Designing a minibinder against a DUF4440 domain-containing protein

The target is a DUF4440 domain-containing protein from a Gemmatimonadota bacterium.

Target sequence: MLAYLVVAATLLAPRPASPPAPDSAETIRSVLAFEDGRFAAMVRADTTWLRDALAEDLSYVHTSARSETKAQYLESVGSHRLHYEAFTPGERRVRLLSAAAAVVAGLAHARVESGGQLVEIDVRYLAVYERVGARWRFVAWQTTRVP

Starting minibinder sequence: SEEEKLEAAIEELKAVFKAIVAEVGIPDVDEIKRRSEAELDRIIEENGLTPEQINEIKKAYVLELAPLFL

The two are predicted to dock like this:
């Protein structure tokens, strides 16, 4: 009778050291959810959300090689010089550089409008995110136009 | 033909846009837009484009502009 209780207690705590693999998968899911939110904020022109999400040292490099700081990017989004009707990621790969740093390499389909004219453009992108505490921040962006 | 006229107008627009970007330089997007939109208006007027052709060349313009913002 007693040996069964010892074995049962061992079985009831079979993994006190749960593998960290769920933490890696959770980290990947969380950075992709953060990126989805970032794209949605671009479409909404939600500069309040973006201000909190962008790193102070943000490097935003556009397809043309035009580079923007955080302040410049927020001004650009709020200016409506070009409006994002949609920004939809396709296939994405996440590379965890550390527990606090991730790179997302992806394809995105952009629907953009200026002066009443809507056009569609595909880009390949590289996005860099850092996590401070439990919160992700967007650190770097670069795109190349798909023909 | 009307197709050839539109294609030539679009090729002129692309060439002028590229020249403006090279002359003005990145990141001065407000000046690039100002000059390129003035050239777009000139090209439309000088070629007597139809309303349908004007829509097409304006789409071509937005395709040249968009890389500054993506």
């Amino acid at each position: 009778m007693l040996a069964y209780l010892v074995v049962a207690a061992t079985l009831l705590a079979p993994r006190p050291a749960s593998p960290p693999a769920p933490d890696s998968a959770e980290t990947i899911r969380s950075v992709l959810a953060f990126e989805d939110g970032r794209f949605a904020a671009m479409v909404r022109a939600d500069t309040t959300w973006l201000r909190d999400a962008l790193a102070e040292d943000l490097s935003y490099v556009h397809t043309s090689a035009r580079s923007e700081t955080k302040a410049q990017y927020l001004e650009s989004v709020g200016s409506h010089r070009l409006h994002y009707e949609a920004f939809t990621p396709g296939e994405r790969r996440v590379r965890l550089l550390s527990a606090a740093a991730a790179v997302v390499a992806g394809l995105a389909h952009a629907r953009v409008e200026s002066g009443g004219q809507l056009v569609e453009i595909d880009v390949r992108y590289l996005a860099v995110y850092e996590r401070v505490g439990a919160r992700w921040r967007f650190v770097a962006w670069q795109t190349t136009r798909v023909p | 033909s009307e197709e050839e006229k539109l294609e030539a107008a679009i090729e002129e627009l692309k060439a002028v846009f590229k020249a403006i970007v090279a002359e003005v330089g990145i990141p001065d997007v407000d000046e690039i837009k100002r000059r390129s939109e003035a050239e777009l208006d000139r090209i439309i007027e000088e070629n007597g484009l139809t309303p349908e052709q004007i829509n097409e060349i304006k789409k071509a313009y937005v395709l040249e502009l968009a890389p500054l913002f993506l």

All structures and binding outcomes here come from computation, and none has been measured.

What happens when the starting binder changes aspartate 30 to serine and leucine 70 to isoleucine? The pair is predicted to impair binding. Asp30, in the second helix, forms a salt bridge with target Arg81, while the C-terminal Leu70 rests against target Tyr84, Ile121 and Val123. The variant cannot be placed reliably, but serine lacks the charge for that bridge, a plausible cost. The starting sequence remains the working design, on which new substitutions are made.

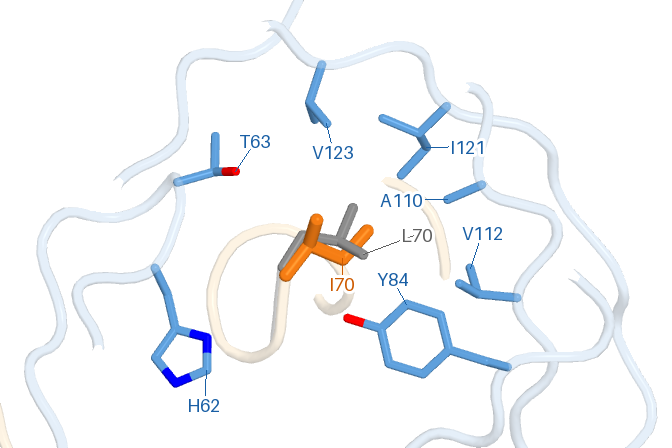
Leucine 70 to isoleucine near target Tyr84, Ile121 and Val123, with the old side chain gray, the new one orange and target residues blue. Dashes in these pictures mark polar contacts in a single prediction; a bond that most other predictions lack is treated as absent in the text.

How does the binder fare with valine 29 to alanine, phenylalanine 69 to leucine and leucine 70 to glutamate? Predicted affinity decreases sharply, and the binding position becomes uncertain. Originally, Val29 touches target Arg66, and Phe69 lies against target Arg81 and Leu82. Both side chains shrink, while glutamate brings charge to a hydrophobic patch. Any of these could be responsible, and none is kept.

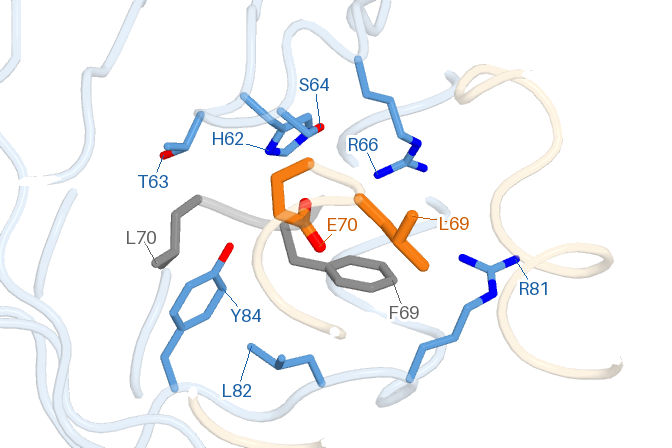
Leucine 70 to glutamate and phenylalanine 69 to leucine, overlaid on the earlier design's pose, near target Arg81, Leu82 and Tyr84.

What about proline 67 to aspartate with leucine 70 to valine? Predicted affinity is essentially unchanged. Asp67, late in the third helix, keeps backbone hydrogen bonds to target Ser64 and adds a salt bridge with target Arg145. Val70 still reaches the hydrophobic patch, but its backbone bond to target Trp141 is gone. Gains and losses may cancel, and the working design stands.

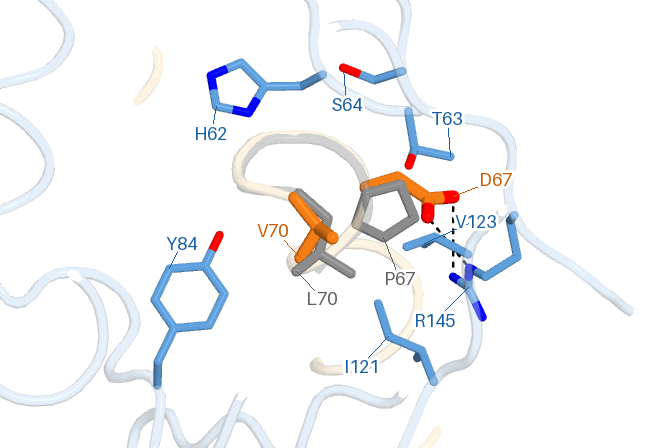
Leucine 70 to valine and proline 67 to aspartate, with target Ser64, Tyr84, Ile121 and Arg145.

What follows from proline 27 to alanine, alanine 66 to proline and leucine 70 to valine? This design is expected to hurt badly and is dropped, with no dependable model of the complex. Pro27, in a loop, normally meets target Arg66, and binder Ala66 grazes target Leu82, Val112 and Ile121. Since Val70 was tolerated earlier, suspicion falls on the other substitutions, particularly a proline that could distort the third helix.

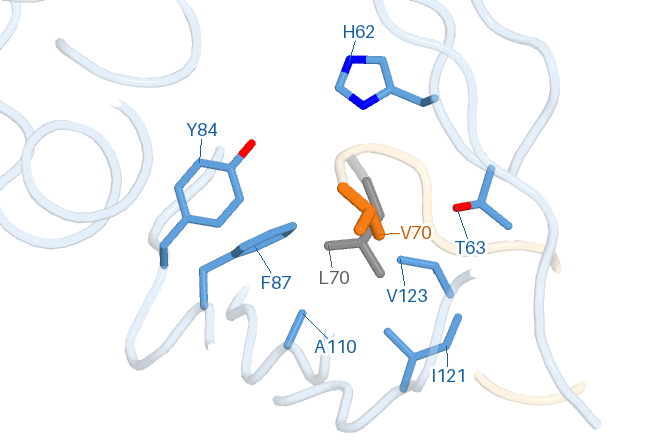
Leucine 70 to valine among target His62, Tyr84, Ile121 and Val123.

Do tyrosine 61 to phenylalanine, proline 67 to aspartate and leucine 70 to isoleucine make a difference? Little change in binding is predicted, so they are not adopted. Binder position 61 makes no lasting target contact with either ring. Asp67 again pairs with target Arg145, and Ile70 reproduces leucine's contacts. Isoleucine's tolerance here suggests that losing Asp30 contributed to the first design's setback.

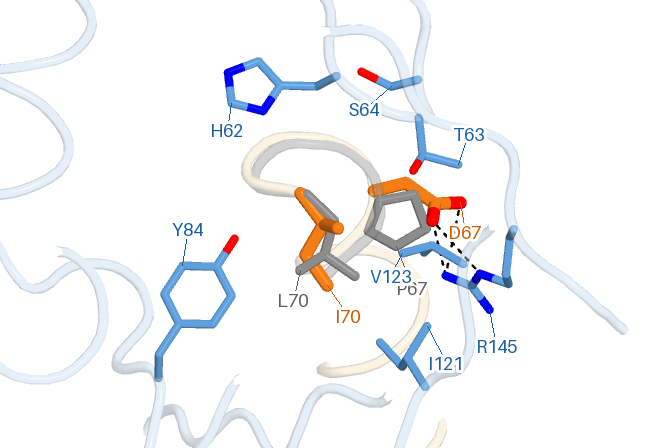
Leucine 70 to isoleucine and proline 67 to aspartate beside target Thr63, Ser64, Tyr84 and Arg145.

What is the effect of proline 27 to aspartate, leucine 63 to tyrosine and proline 67 to aspartate? Together they are predicted to improve binding, and this becomes the working design. Asp27 only brushes target Arg66, which proline rested against. Tyr63 gives up leucine's contact with target Val119 but keeps target Ile121 and a backbone hydrogen bond to target Arg145. Asp67 adds its salt bridge. Extra negative charge may suit this arginine-rich surface, although the earlier Asp67 designs brought no gain, so no single substitution can take the credit.

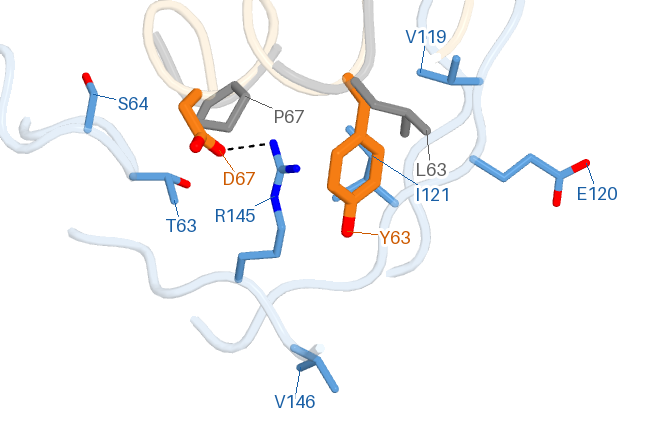
Proline 67 to aspartate and leucine 63 to tyrosine, with target Ser64, Val119, Ile121 and Arg145.

How does the new working design respond to isoleucine 26 to serine, valine 62 to tyrosine and phenylalanine 69 to tyrosine? Predicted affinity falls steeply, and the design is discarded without a trustworthy placement on the target. Loop residue Ile26 ordinarily leans on target Ser64 and Arg66, while Val62 fits against target Ser114, Gln117 and Val119. Tyrosine could be too bulky there, though the smaller loop residue or the added hydroxyl at 69 may also matter.

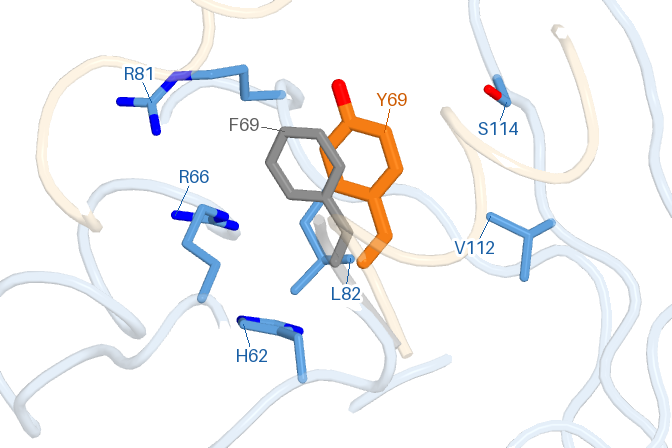
Phenylalanine 69 to tyrosine near target His62, Arg81 and Leu82.

What do lysine 18 to arginine and aspartate 67 to glutamate do? They are predicted to diminish binding and are left behind. Binder position 18, in the first helix, has no stable target contact before or after. Glu67 retains the salt bridge with target Arg145, but binder Tyr63 loses its backbone bond to that arginine, and binder Lys33 leaves target Arg81. The longer acid may shift the fit despite carrying the same charge.

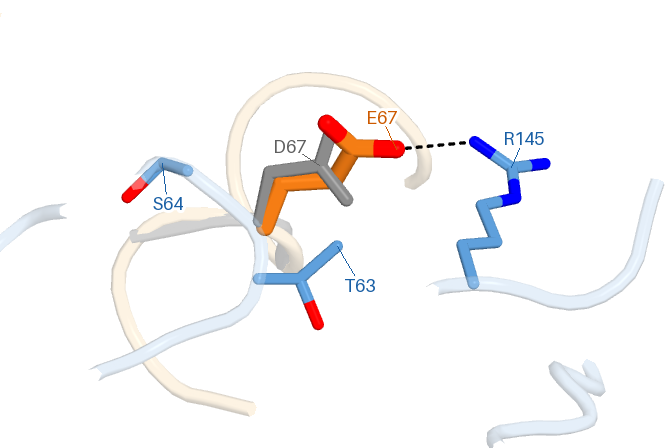
Aspartate 67 to glutamate with target Thr63, Ser64 and Arg145.

And valine 62 to alanine with aspartate 67 to tyrosine? This pair is expected to hurt, so the working design holds. Ala62 gains a backbone hydrogen bond to target Ser114 but no longer reaches target Val119. Tyr67 lies against target Ile121 and Arg145 in place of the salt bridge. New backbone bonds apparently fail to offset the losses, which include binder Val29 and Lys33 parting from target Arg81.

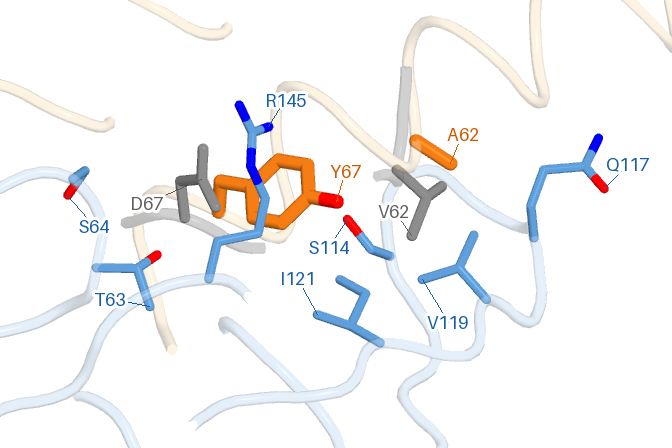
Aspartate 67 to tyrosine and valine 62 to alanine near target Ser114, Val119, Ile121 and Arg145.

Where do isoleucine 26 to serine, tyrosine 63 to glutamine and leucine 70 to threonine lead? Predicted affinity decreases, and they are not retained. Ser26 gains a backbone hydrogen bond to target Arg66 but loses target Ser64. Gln63 touches target Val119 instead of Ile121, and Thr70 trades hydrophobic contact with target Tyr84 for hydrogen bonding. These polar contacts seem a poor exchange for the nonpolar surface removed.

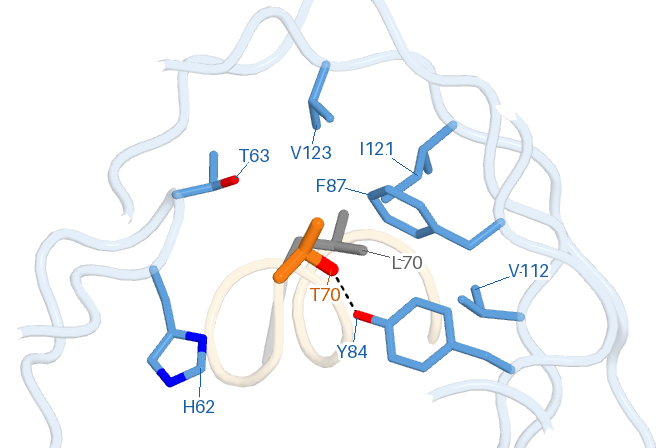
Leucine 70 to threonine among target His62, Tyr84, Ile121 and Val123.

What comes of alanine 66 to valine and leucine 70 to isoleucine? The design is predicted to impair binding and is set aside. Val66 presses against target Leu82, Val112 and Ile121, which alanine only skims. Ile70 picks up target Phe87 but loses target Val123 and the backbone bond to target Trp141. Isoleucine was tolerated before, so valine, bulkier than alanine and less suited to a helix, may be displacing the binder's tip.

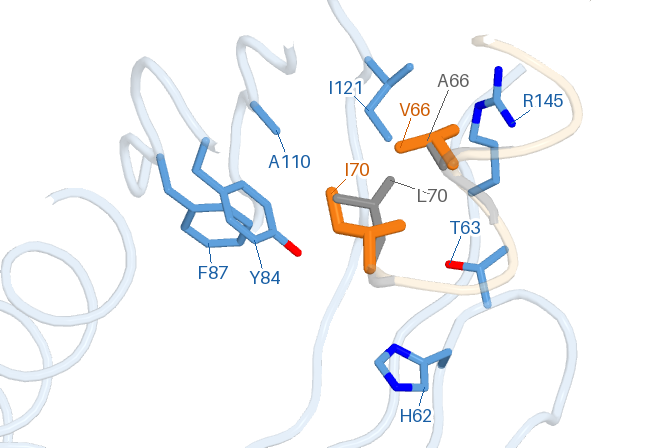
Leucine 70 to isoleucine and alanine 66 to valine, with target Tyr84, Phe87 and Ile121.

What if valine 62 to threonine, alanine 66 to valine and aspartate 67 to threonine come together? A large drop in predicted affinity results, and the working design stays. Thr62 loses target Ser114, Val66 again fills more space beside target Leu82 and Val112, and Thr67 gives up the salt bridge with target Arg145. All the new side chains branch close to the backbone, which may strain the third helix.

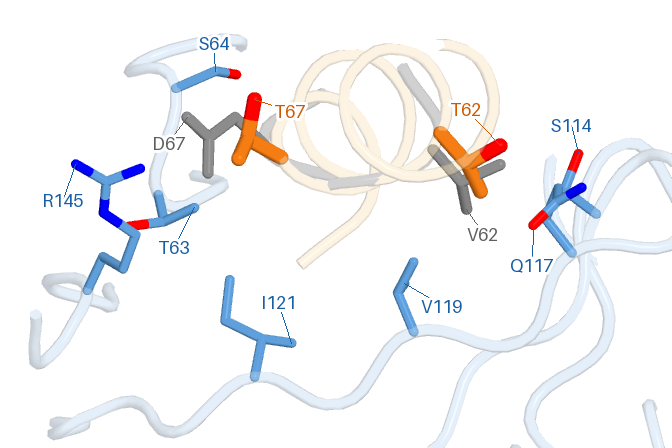
Aspartate 67 to threonine and valine 62 to threonine near target Ser114, Val119 and Arg145.

How do lysine 33 to arginine, leucine 65 to alanine and leucine 70 to alanine perform? They are expected to hurt greatly and are abandoned. Arg33, in the second helix, hydrogen-bonds to the backbone of target Arg81 but brings like charges close together. Binder position 65 has only glancing contacts either way. Ala70 keeps some backbone bonds yet loses target Tyr84, Ile121 and Val123. The vacated hydrophobic patch is a likely cost, perhaps compounded by repulsion.

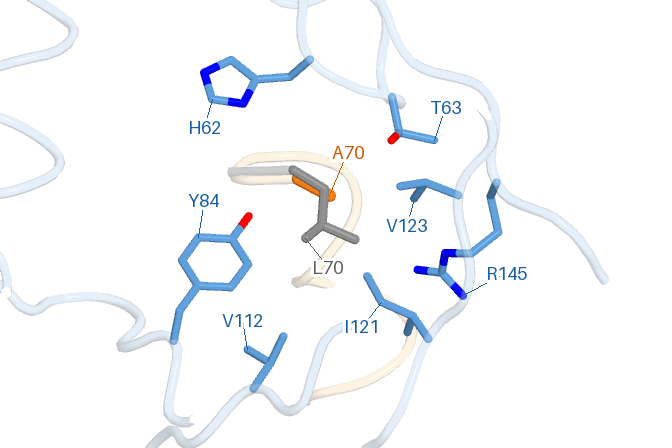
Leucine 70 to alanine with target Tyr84, Ile121 and Val123.

What happens with tyrosine 63 to leucine, alanine 66 to valine and leucine 70 to isoleucine? The combination is predicted to diminish binding and goes no further. Leu63 contacts target Val119 rather than Ile121. As in the earlier pairing, Val66 sits against target Leu82, Val112 and Ile121, while Ile70 loses target Val123 and Trp141. The recurring pattern supports the idea that binder position 66 is best kept small.

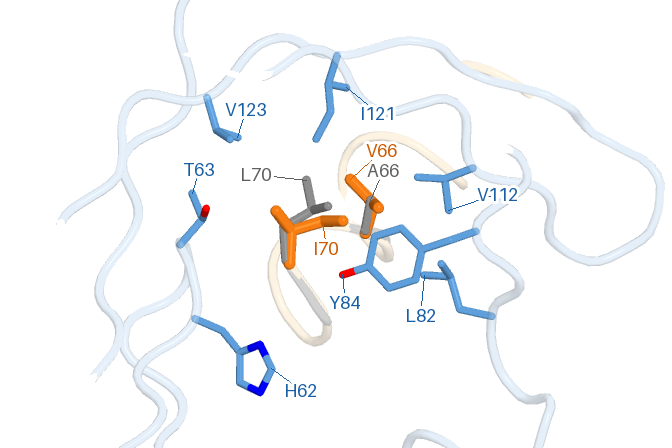
Leucine 70 to isoleucine and alanine 66 to valine beside target Leu82, Val112, Ile121 and Val123.

What is the result of aspartate 30 to methionine and tyrosine 63 to phenylalanine? Predicted affinity decreases, leaving the working design in place. Phe63 spreads beyond target Ile121 to Val119, Glu120 and Arg145. Met30 touches target Arg81 but cannot form a salt bridge. Both designs lacking Asp30 fare worse, which suggests its charge matters, although neither changes it alone.

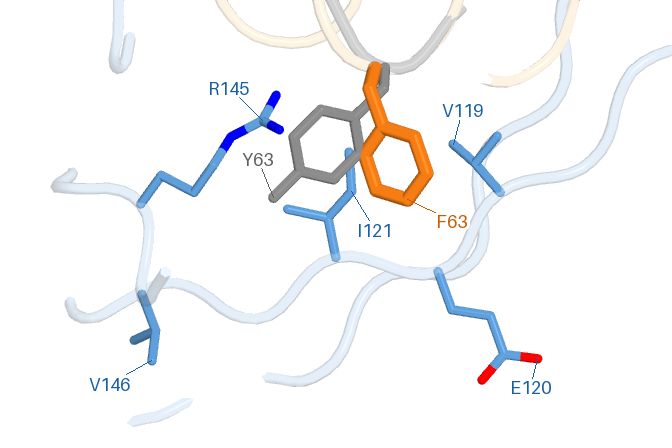
Tyrosine 63 to phenylalanine near target Val119, Glu120, Ile121 and Arg145.

How about isoleucine 26 to lysine, tyrosine 63 to leucine and leucine 70 to valine? Predicted binding holds roughly level, and the substitutions are not carried forward. Lys26 stays against target Arg66 and hydrogen-bonds to the backbone of target Ser64. Leu63 moves to target Val119, and Val70 keeps target Tyr84 and Ile121 but loses Val123. The loop's new bonds may compensate, and tyrosine at 63 appears replaceable in this setting.

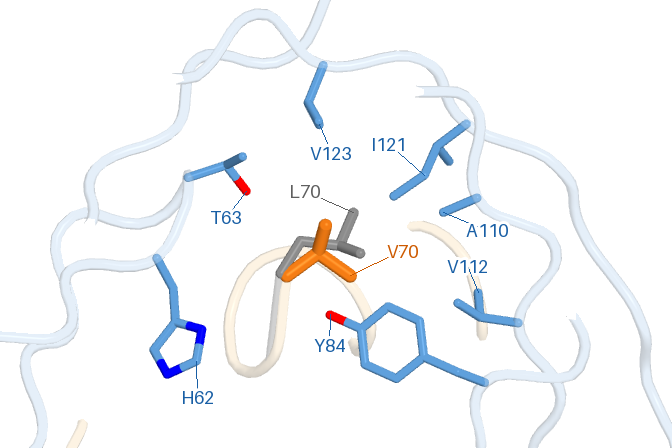
Leucine 70 to valine with target Thr63, Tyr84, Ile121 and Val123.

What do aspartate 67 to serine and leucine 68 to tyrosine bring? They are expected neither to help nor to hurt, so the working design is unchanged. Ser67 replaces the salt bridge to target Arg145 with a hydrogen bond. Leu68 offers only a backbone bond to target Arg66, whereas Tyr68 also lays its ring against target Ser64 and Arg66. That added contact may balance the lost charge pairing.

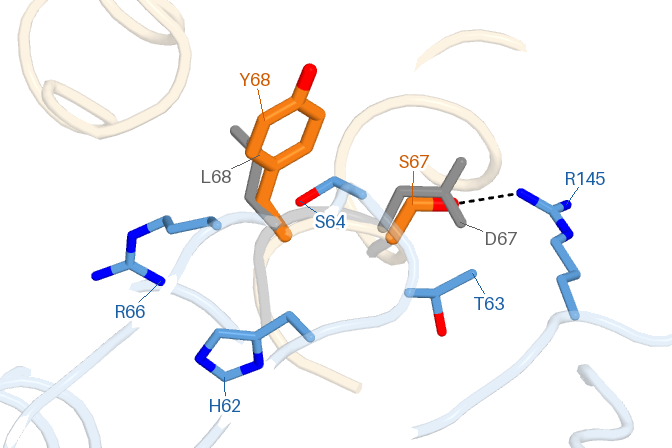
Aspartate 67 to serine and leucine 68 to tyrosine, with target Ser64, Arg66 and Arg145.

What is the outcome of asparagine 55 to threonine and leucine 68 to phenylalanine? The pair is predicted to boost binding, and both substitutions enter the working design. Thr55, in the third helix, loses asparagine's hydrogen bond to target Gln117. Phe68 settles against target Ser64 and Arg66 and adds a backbone bond to target His62, while binder Asp67 keeps its salt bridge. Flat rings pair well with arginine, so Phe68 is the likelier contributor, though it is not tested alone.

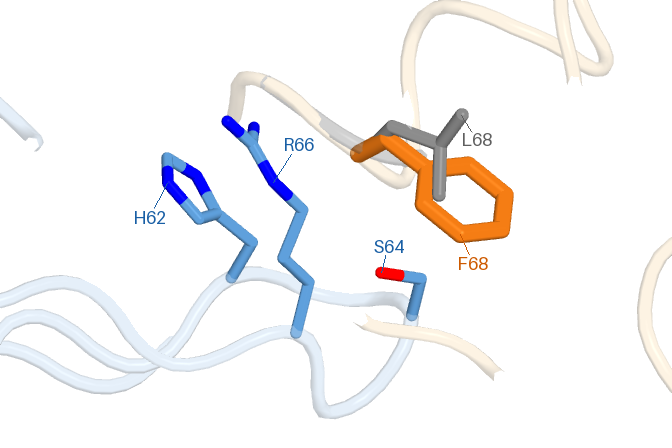
Leucine 68 to phenylalanine beside target His62, Ser64 and Arg66.

This is the best design overall, with a confidently modelled interface and predicted binding far better than at the start. It carries proline 27 to aspartate, asparagine 55 to threonine, leucine 63 to tyrosine, proline 67 to aspartate and leucine 68 to phenylalanine.

Final sequence: SEEEKLEAAIEELKAVFKAIVAEVGIDDVDEIKRRSEAELDRIIEENGLTPEQITEIKKAYVYELADFFL

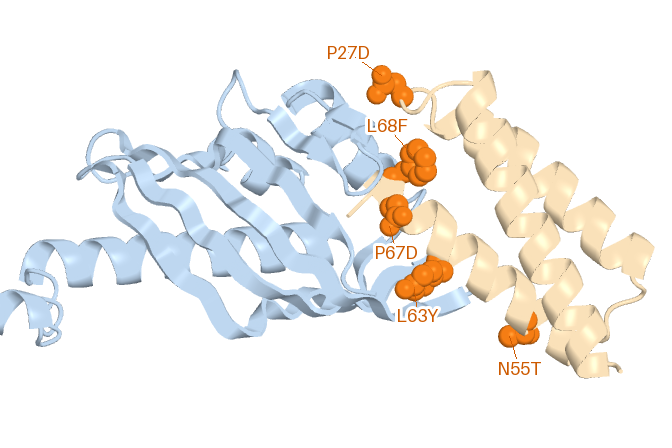
The final complex, with the target pale blue, the binder pale orange and side chains that differ from the start as orange spheres.

The predictions favor a binder whose C-terminal end carries the interface, hydrogen-bonding through its backbone to target His62, Thr63, Ser64 and Arg66. Binder position 70 wants a hydrophobic side chain for target Tyr84, Ile121 and Val123: leucine serves well, and isoleucine or valine is sometimes tolerated. Phenylalanine suits binder position 68, against target Ser64 and Arg66, and position 69, against target Arg81 and Leu82. Further up the helix, the favored binder residues are a small alanine at 66, valine at 62 for target Val119, and tyrosine or leucine at 63. Aspartates at binder positions 30 and 67 complement target Arg81 and Arg145, while binder Ile26 and Val29 cover target Arg66.

The predictions argue against removing the binder's charge at 30, replacing Val62, putting valine or proline at 66, using glutamate, tyrosine or threonine at 67, and making 70 tiny, polar or charged. Because every substitution is tried in combination, these preferences remain inferences.